# Substitutions in a minibinder against a beetle lipid-recognition protein

The binder covered a largely hydrophobic surface of strands and loops, edged with lysines and asparagines, on an MD-2-related lipid-recognition domain-containing protein from Dendroctonus ponderosae. All structures and binding effects here came from prediction, and none was measured.

Target sequence: MLRLIHEYAKLAEERSVCEDKLNITGFDFHKYNRTTKALSVNFTVLEDVTIDNDLEIKTTLYLWKNNDYKKTPFMWSMQTCKVLDNNNFGIQLLMKDSTTQKCPLLKGKHYIRNVSPPDLQGWPSVIPEGKWKLNIEYYKQKQYCFTVEWFAIISKN

Starting binder, 69 residues: QKKIPEEYLKKFFAIYFPGFGDVDLDDFEFEMTIEDAKEAKDFYLERKDALINSGVTKEERDEIIKELQ

Predicted complex (target, then binder):
């Protein structure tokens, strides 16, 4: 059976390069309970996030091998409002304590609280054990904003 | 610029990540240039037999490997 163990998450840059559209004001990766870590983020929206002017998310997975994180073929992009509207990943429950439960995300102060990726229970054994990095890039109107790097370990117990 | 067909990328994703809750793959865009795929080709080559065991046909595996050459 596979287990997912979250190590930490960080911003790749110290600040957003799209501060005229979205500005991160707090980023906290923390213990949530005895066995779980979670991410909480404070941010300010300066340009509304809507279905027609969405926040694009591009994710690429890397696997630690030969003392470096090597790119894997797991890469995809998605639009924030589409993900929220269609409840992908069970995101609406994950966002239950957050201001980001549905679109539009209007200009002003926002927060995401206590978000942790779901358990791997029931996943097929073909997923490689090891150290993984999720490289999560955010874009608004094709303008790069920031990258979250999330480090986790997949292992058999 | 040549790209890996999106349908192969969707199938590959679905085999490895079925447990991310309820996910509608039509809400996602899968795009990988050949340059990106060449950086990841060792992953494919090391796991070619696992791809067969996960429901990717030998023809699909060989097509992916051929595109990475």
């Amino acid at each position: 059976m596979l287990r997912l163990i979250h190590e930490y998450a960080k911003l790749a840059e110290e600040r957003s390069v799209c501060e005229d559209k979205l500005n991160i004001t707090g980023f906290d990766f923390h213990k949530y309970n005895r066995t779980t870590k979670a991410l909480s983020v404070n941010f300010t929206v300066l340009e509304d996030v809507t279905i027609d002017n969405d926040l694009e998310i591009k994710t690429t997975l890397y696997l630690w091998k030969n003392n470096d994180y090597k790119k894997t073929p797991f890469m995809w992009s998605m639009q924030t409002c589409k993900v929220l509207d269609n409840n992908n990943f069970g995101i609406q429950l994950l966002m239950k304590d957050s201001t980001t439960q549905k679109c539009p995300l209007l200009k002003g102060k926002h927060y995401i609280r206590n978000v942790s990726p779901p358990d791997l229970q029931g996943w097929p054994s073909v997923i490689p054990e090891g150290k993984w990095k999720l490289n999560i890039e955010y874009y608004k109107q094709k303008q790069y904003c920031f990258t979250v790097e999330w480090f986790a370990i997949i292992s058999k117990n | 610029q040549k790209k890996i067909p999106e349908e192969y990328l969707k199938k590959f994703f679905a085999i490895y990540f079925p447990g991310f809750g309820d996910v509608d793959l039509d809400d996602f865009e899968f795009e990988m240039t050949i340059e990106d795929a060449k950086e990841a080709k060792d992953f494919y080559l090391e796991r070619k037999d696992a791809l067969i065991n996960s429901g990717v046909t030998k023809e699909e595996r060989d097509e992916i490997i051929k595109e990475l050459q």

At the center of this surface, the target's Pro73, Phe74 and Trp76 met aromatic side chains from the binder's first two helices and the stretch between them. The target's Phe89, Trp123, Val126 and Pro128 extended the patch, while its Lys65 and Lys71 formed salt bridges. Each variant was built on, and compared with, the best design so far. Substitutions always refer to the binder.

## Asp24→Val/Phe28→Trp

Asp24 hydrogen-bonded through backbone to the target's Asn88, and Phe28 lay against its Trp76, Met78, Asn88 and Phe89. The variant was expected to reduce affinity and was dropped. It had no reliable bound pose. Tryptophan may have crowded the phenylalanine's site, or valine may have disturbed the loop.

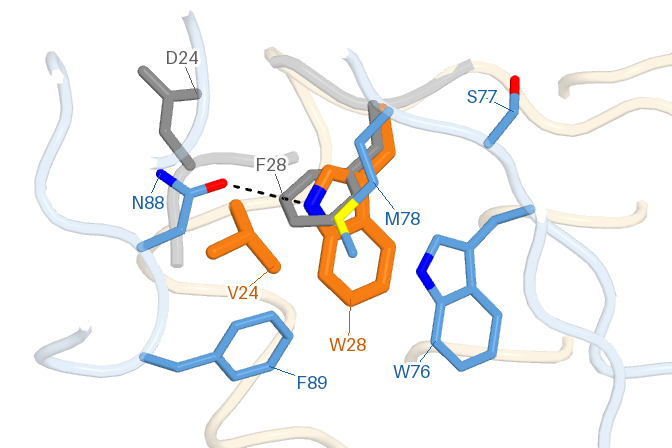
Phe28→Trp and Asp24→Val near target Trp76, Met78, Asn88 and Phe89, with old side chains gray, new ones orange and target residues blue. Only one of the repeated predictions is pictured each time, with dashes for its possible hydrogen bonds; the description keeps to bonds found in a majority of the models.

## Phe13→Leu/Phe43→Gln

Phe13 rested on the target's Trp76, while Phe43 reached its Thr72, Pro73, Phe74, Pro128 and Trp132. These substitutions were expected to reduce affinity greatly. No dependable placement emerged, plausibly because two rings had left the hydrophobic core of the interface and one replacement was polar.

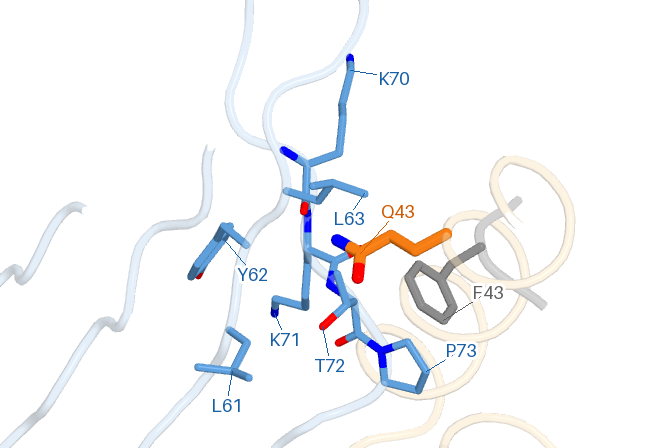
Phe43→Gln overlaid on the earlier pose, near target Leu63, Thr72 and Pro73.

## Phe43→Val/Glu46→Arg

Phe43 was changed again, now alongside Glu46, the salt-bridge partner of the target's Lys65. A large reduction in affinity was expected, and the starting design remained the best. The pose was uncertain. Valine probably could not span the ring's site, and arginine would bring positive charge toward a lysine.

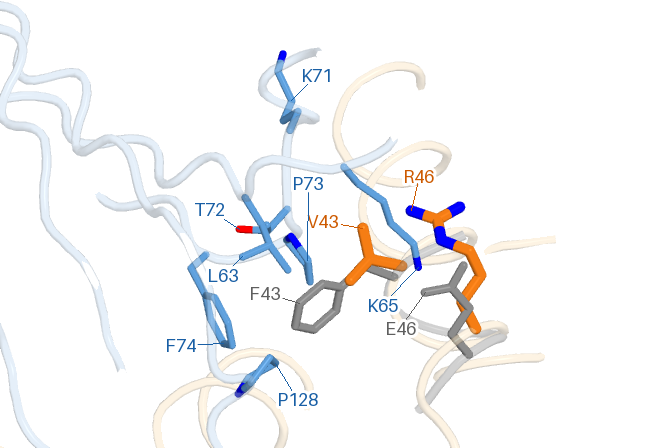
Phe43→Val and Glu46→Arg overlaid on the earlier pose, near target Lys65, Pro73, Phe74 and Pro128.

## Arg47→Gln/Arg61→Phe

Arg47 leaned on the target's Pro128, whereas binder Arg61, in the third helix, had no persistent target contact. The pair was expected to enhance affinity greatly and became the best design so far.

Gln47 stayed against Pro128, and Phe61 made no steady contact. A few interactions elsewhere disappeared, including a backbone hydrogen bond from binder Asp22 to target Phe89, so the contacts did not explain the gain. A neutral side chain may have suited the nonpolar surface at Pro128, or Phe61 may have helped the binder's own packing.

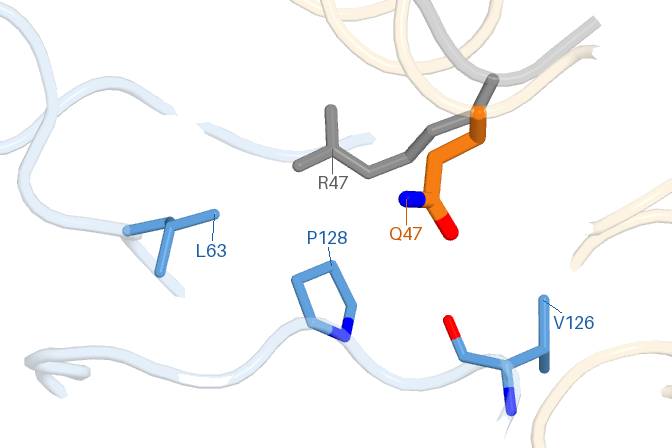
Arg47→Gln beside target Leu63, Val126 and Pro128.

## Pro18→Tyr/Phe30→Asp

Pro18 sat against the target's Pro124, and Phe30 against its Trp76. Affinity was expected to fall sharply, and the binder could not be placed with confidence. Aspartate would put a charge against an aromatic surface, while removing proline could loosen the loop after the first helix.

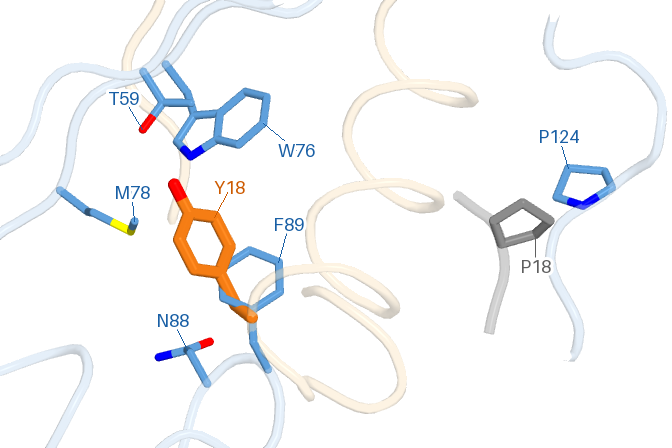
Pro18→Tyr overlaid on the earlier pose, with target Trp76, Phe89 and Pro124.

## Phe17→Lys/Asp36→Arg

Phe17 contacted the target's Leu61, Phe74 and Trp123. Asp36 touched its Met75 and formed a salt bridge with its Lys71. This variant was expected to reduce affinity severely and gave no trustworthy pose. Both new positive charges seemed poorly placed, one among hydrophobic residues and the other facing a lysine.

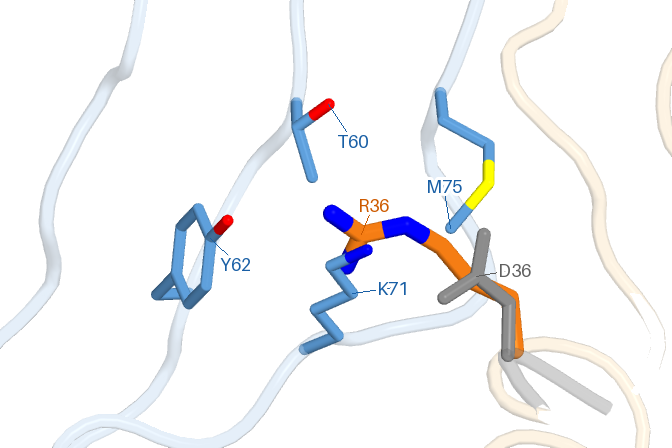
Asp36→Arg overlaid on the earlier pose, near target Lys71 and Met75.

## Asp24→Arg/Glu29→Lys

Asp24 had its backbone hydrogen bond to the target's Asn88. Glu29 paired backbone to backbone with target Ser77, but lay near the like-charged target Glu56. Expected affinity was essentially unchanged, and the variant was not kept.

Both backbone bonds survived, Arg24 added a hydrogen bond to target Asn86, and the clash of charges disappeared. These apparent gains brought no net benefit. Reliance on backbone contacts may explain why both positions tolerated charge reversal.

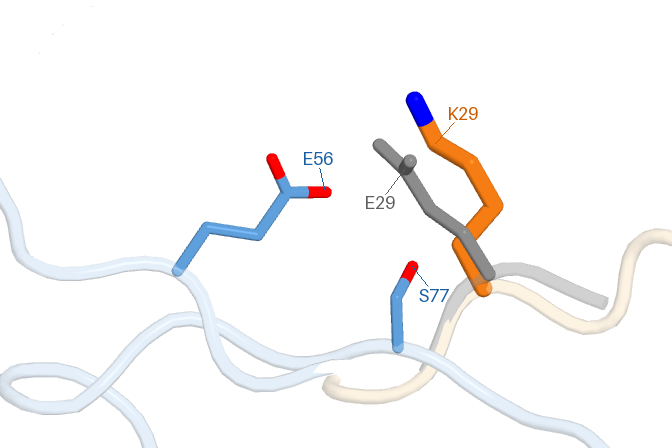
Glu29→Lys beside target Glu56 and Ser77.

## Tyr16→Trp/Phe28→Arg

Tyr16 nestled against the target's Phe74, Val126 and Ile127, and Phe28 occupied the site between its Trp76 and Phe89. A steep drop in affinity was expected, with no well-defined pose. Tryptophan may have been too bulky, and arginine was probably a poor match for a mostly nonpolar site.

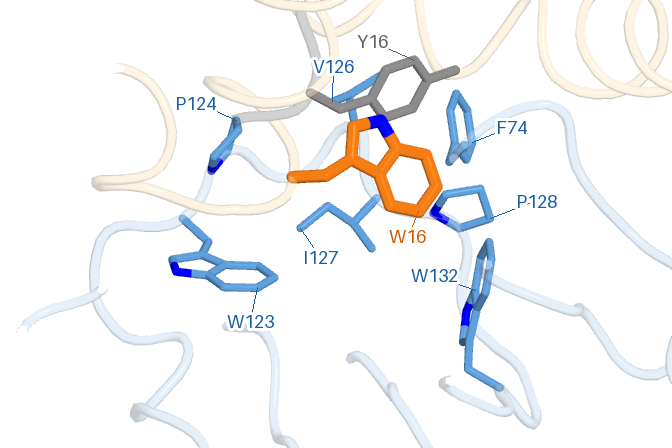
Tyr16→Trp near target Phe74, Val126 and Ile127.

## Gly21→Asn/Ser54→Ala

Gly21 had no lasting target contact, and Ser54 only grazed the target's Val126. The substitutions were expected to enhance affinity and were carried forward. Asn21 gained no steady contact and Ala54 still just brushed Val126, leaving the improvement unexplained by the interface. Alanine favors helices and may have steadied the second one.

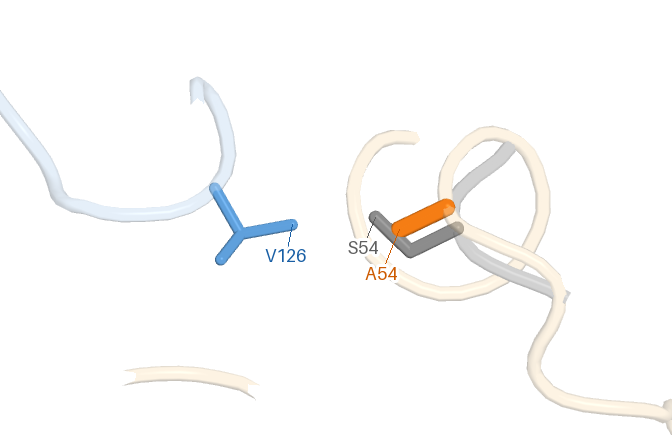
Ser54→Ala near target Val126.

## Met32→Leu/Gln47→His

Met32 touched the target's Met75, and Gln47 its Pro128. Although modest chemically, the changes were expected to reduce affinity greatly and were discarded. Both new residues kept those partners, so the contacts offered no explanation. Branched leucine or ring-bearing histidine may have fitted less well than the flexible chains they replaced.

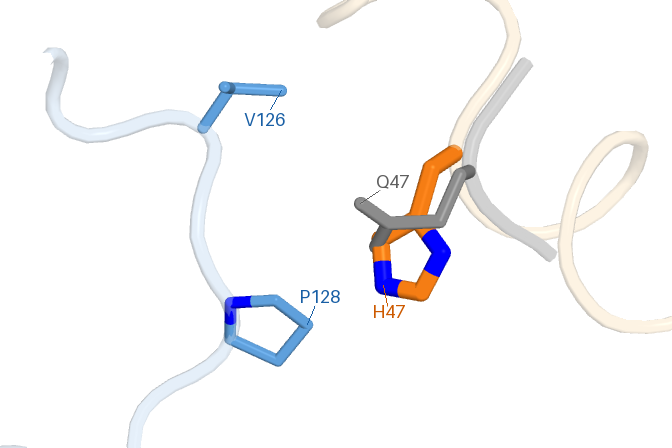
Gln47→His beside target Val126 and Pro128.

## Asp36→Glu/Ile64→Leu

Asp36 lay against the target's Met75 and Lys71, forming a salt bridge with the latter, while Ile64 had no steady target contact. Enhanced affinity was expected, making this the best design so far.

Glu36 kept the same interactions, Leu64 stayed off the interface, and binder Phe13 gained contact with target Pro73. The longer acid may have reached the lysine more comfortably, though leucine could also have helped the third helix.

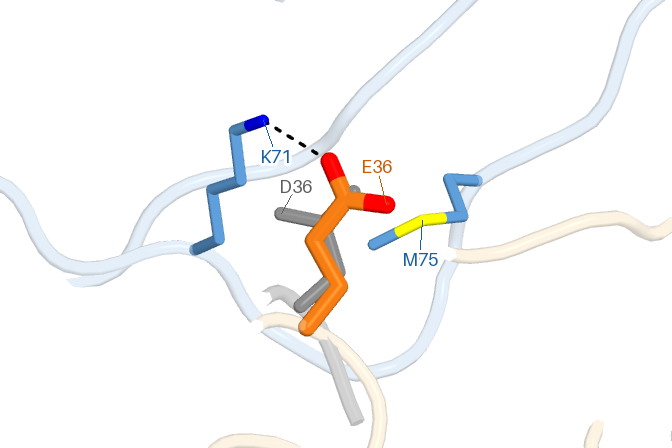
Asp36→Glu beside target Lys71 and Met75.

## Phe20→Met/Glu36→Asp

Phe20 contacted the target's Trp76 and Phe89, and Glu36 held the bridge to its Lys71. The variant was expected to reduce affinity and was set aside. Asp36 preserved the bridge, but Met20 retained only Phe89, and binder Phe13 lost target Pro73 and Phe74. Poorer aromatic packing, the shorter acid or both may have been responsible.

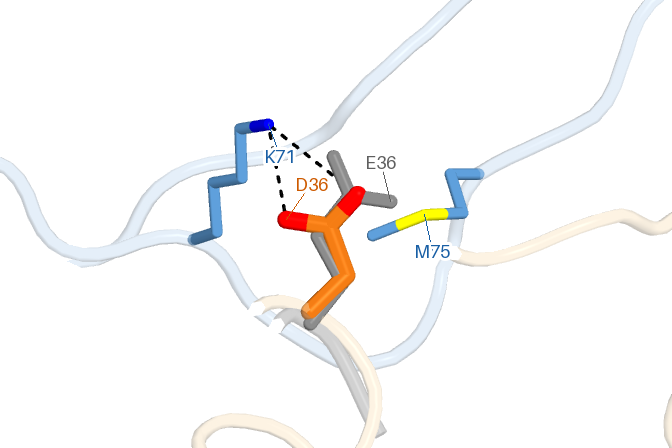
Glu36→Asp beside target Lys71 and Met75.

## Tyr8→Phe/Glu29→Arg

Tyr8 made no steady target contact. Glu29 still paired with the backbone of target Ser77, close to target Glu56. Together the substitutions were expected to enhance affinity, and both were retained.

Phe8 stayed off the interface, while Arg29 kept the backbone bond without the like-charge pairing. Nearby rings shifted: binder Phe12 and Phe17 gained target Trp76, as Phe13 and Phe20 lost some contacts. Charge relief may have helped, but the earlier Lys29 variant offered it too without a net gain, so repacking around Phe8 was also plausible.

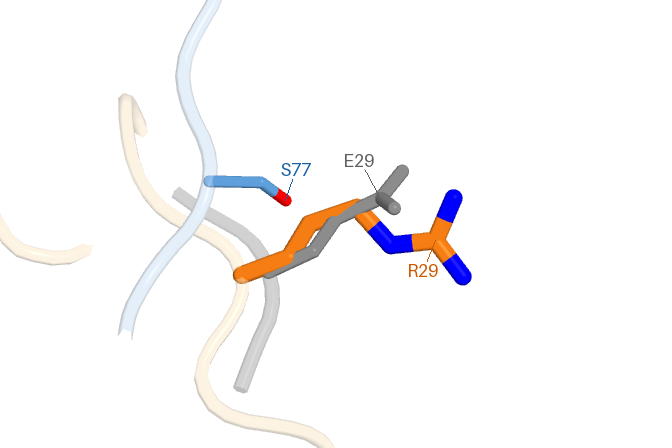
Glu29→Arg beside target Ser77.

## Tyr16→Phe/Asn21→Ala

Tyr16 lay against the target's Phe74, Val126 and Ile127, and Asn21 skimmed its Gly90. The expected effect was reduced affinity, so neither change was kept. Phe16 had the same partners and Ala21 had none that persisted. Binder Phe12 and Phe17 lost target Trp76, suggesting that the hydroxyl or the asparagine had helped position neighboring rings.

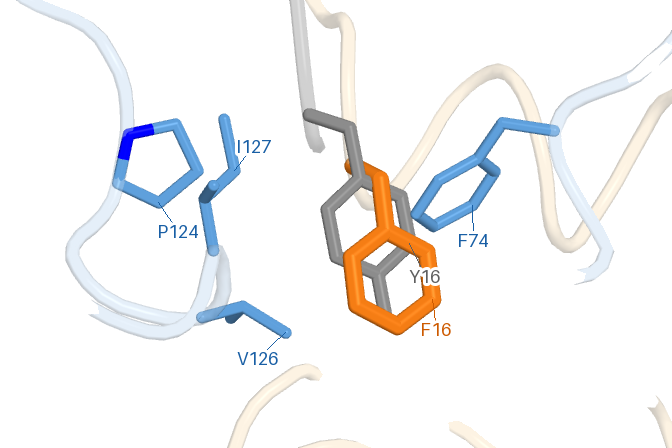
Tyr16→Phe among target Phe74, Val126 and Ile127.

## Phe12→His/Phe30→Ile

Phe12 touched the target's Phe74 and Trp76, and Phe30 also rested on Trp76. Affinity was expected to stay about level, and the best design so far stood. His12 made no steady contact, but Ile30 held on to Trp76. Binder Phe13 picked up target Pro73 and Phe74, and Phe20 regained Trp76, perhaps offsetting this and other losses.

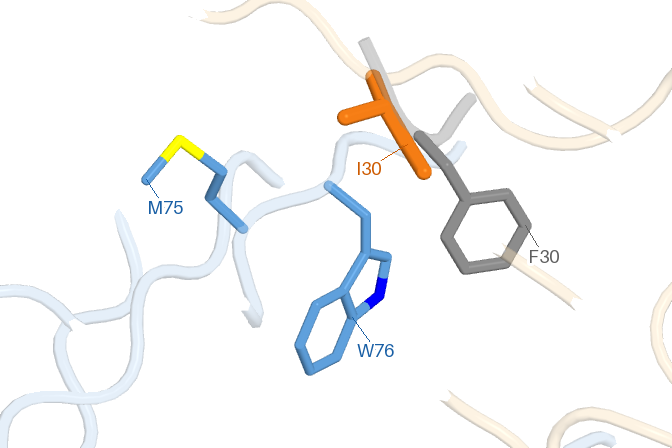
Phe30→Ile beside target Met75 and Trp76.

## Glu36→Asp/Phe43→Lys

Glu36 bridged to the target's Lys71, and Phe43 spanned the site from its Pro73 to its Trp132. This pair was expected to reduce affinity drastically. Lys43 had no steady contact, and Asp36 scarcely reached Lys71. Since aspartate had formed the bridge in other designs, losing the ring probably loosened this part of the second helix from the target.

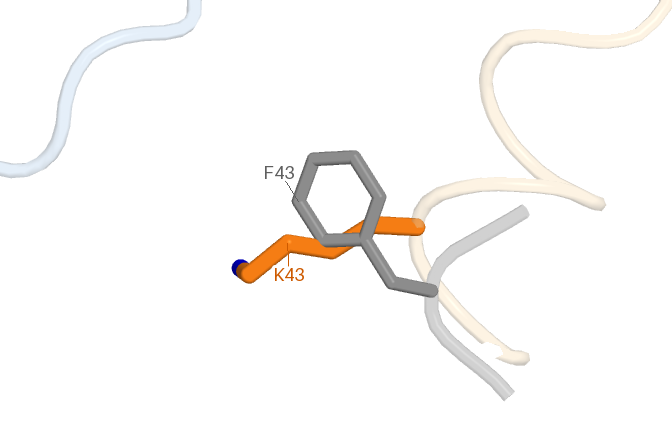
Phe43→Lys with the earlier binder overlaid on the new pose, where no target residue was near enough to draw.

## Phe13→Ile/Met32→Gly

Phe13 contacted the target's Trp76, and Met32 covered its Pro73 and Met75. A major loss of affinity was expected, and the variant was rejected. Ile13 made no lasting contact, and Gly32 only brushed Met75. Both changes removed hydrophobic bulk from the central patch, and glycine may also have made the loop too flexible.

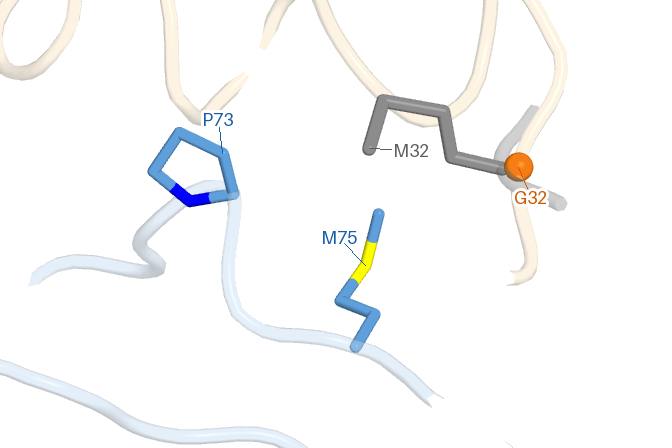
Met32→Gly beside target Pro73 and Met75.

## The resulting design

The best design overall came from the Tyr8→Phe/Glu29→Arg variant: QKKIPEEFLKKFFAIYFPGFNDVDLDDFRFEMTIEEAKEAKDFYLEQKDALINAGVTKEEFDELIKELQ

It carried Tyr8→Phe/Gly21→Asn/Glu29→Arg/Asp36→Glu/Arg47→Gln/Ser54→Ala/Arg61→Phe/Ile64→Leu. It was expected to enhance affinity greatly over the start, and its interface was modelled with confidence. There, Gln47 also hydrogen-bonded to the backbone of target Val126.

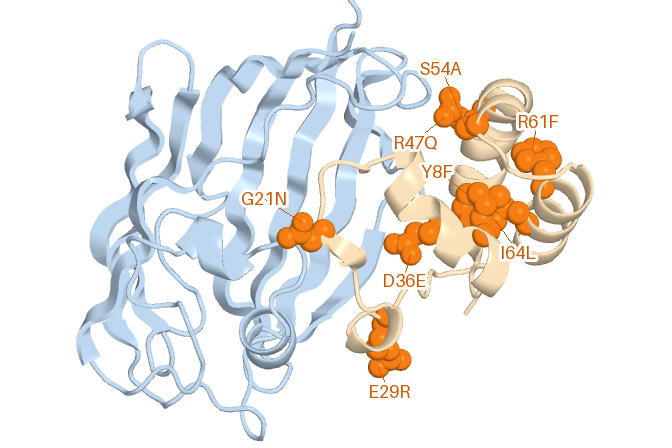
The final complex, with the target pale blue, the binder pale orange and side chains that differ from the start as orange spheres.

## What the predictions favored

Substitutions came in pairs, so individual preferences remained inferences. The predictions favored an aromatic core: binder Phe43 against target Pro73, Phe74 and Trp132, Phe13 on Trp76, Phe28 between Trp76 and Phe89, Phe17 and Phe20 by Trp123, and Tyr16 by Val126. Every variant that replaced one of these was expected to reduce affinity. Binder position 12 was more forgiving, and position 30 accepted hydrophobic isoleucine.

Around that core, they favored binder Pro18 and Met32, acids at 36 (preferably glutamate) and 46 facing target Lys71 and Lys65, and neutral Gln47 by target Pro128. Binder positions 24 and 29 bonded mainly through backbone and tolerated positive charge. Every predicted gain included a substitution with no steady target contact, so the binder's own fold may also have mattered. The changes to avoid were shrinking or enlarging core rings, putting charges on the hydrophobic patch, and pointing arginine at the target's lysines.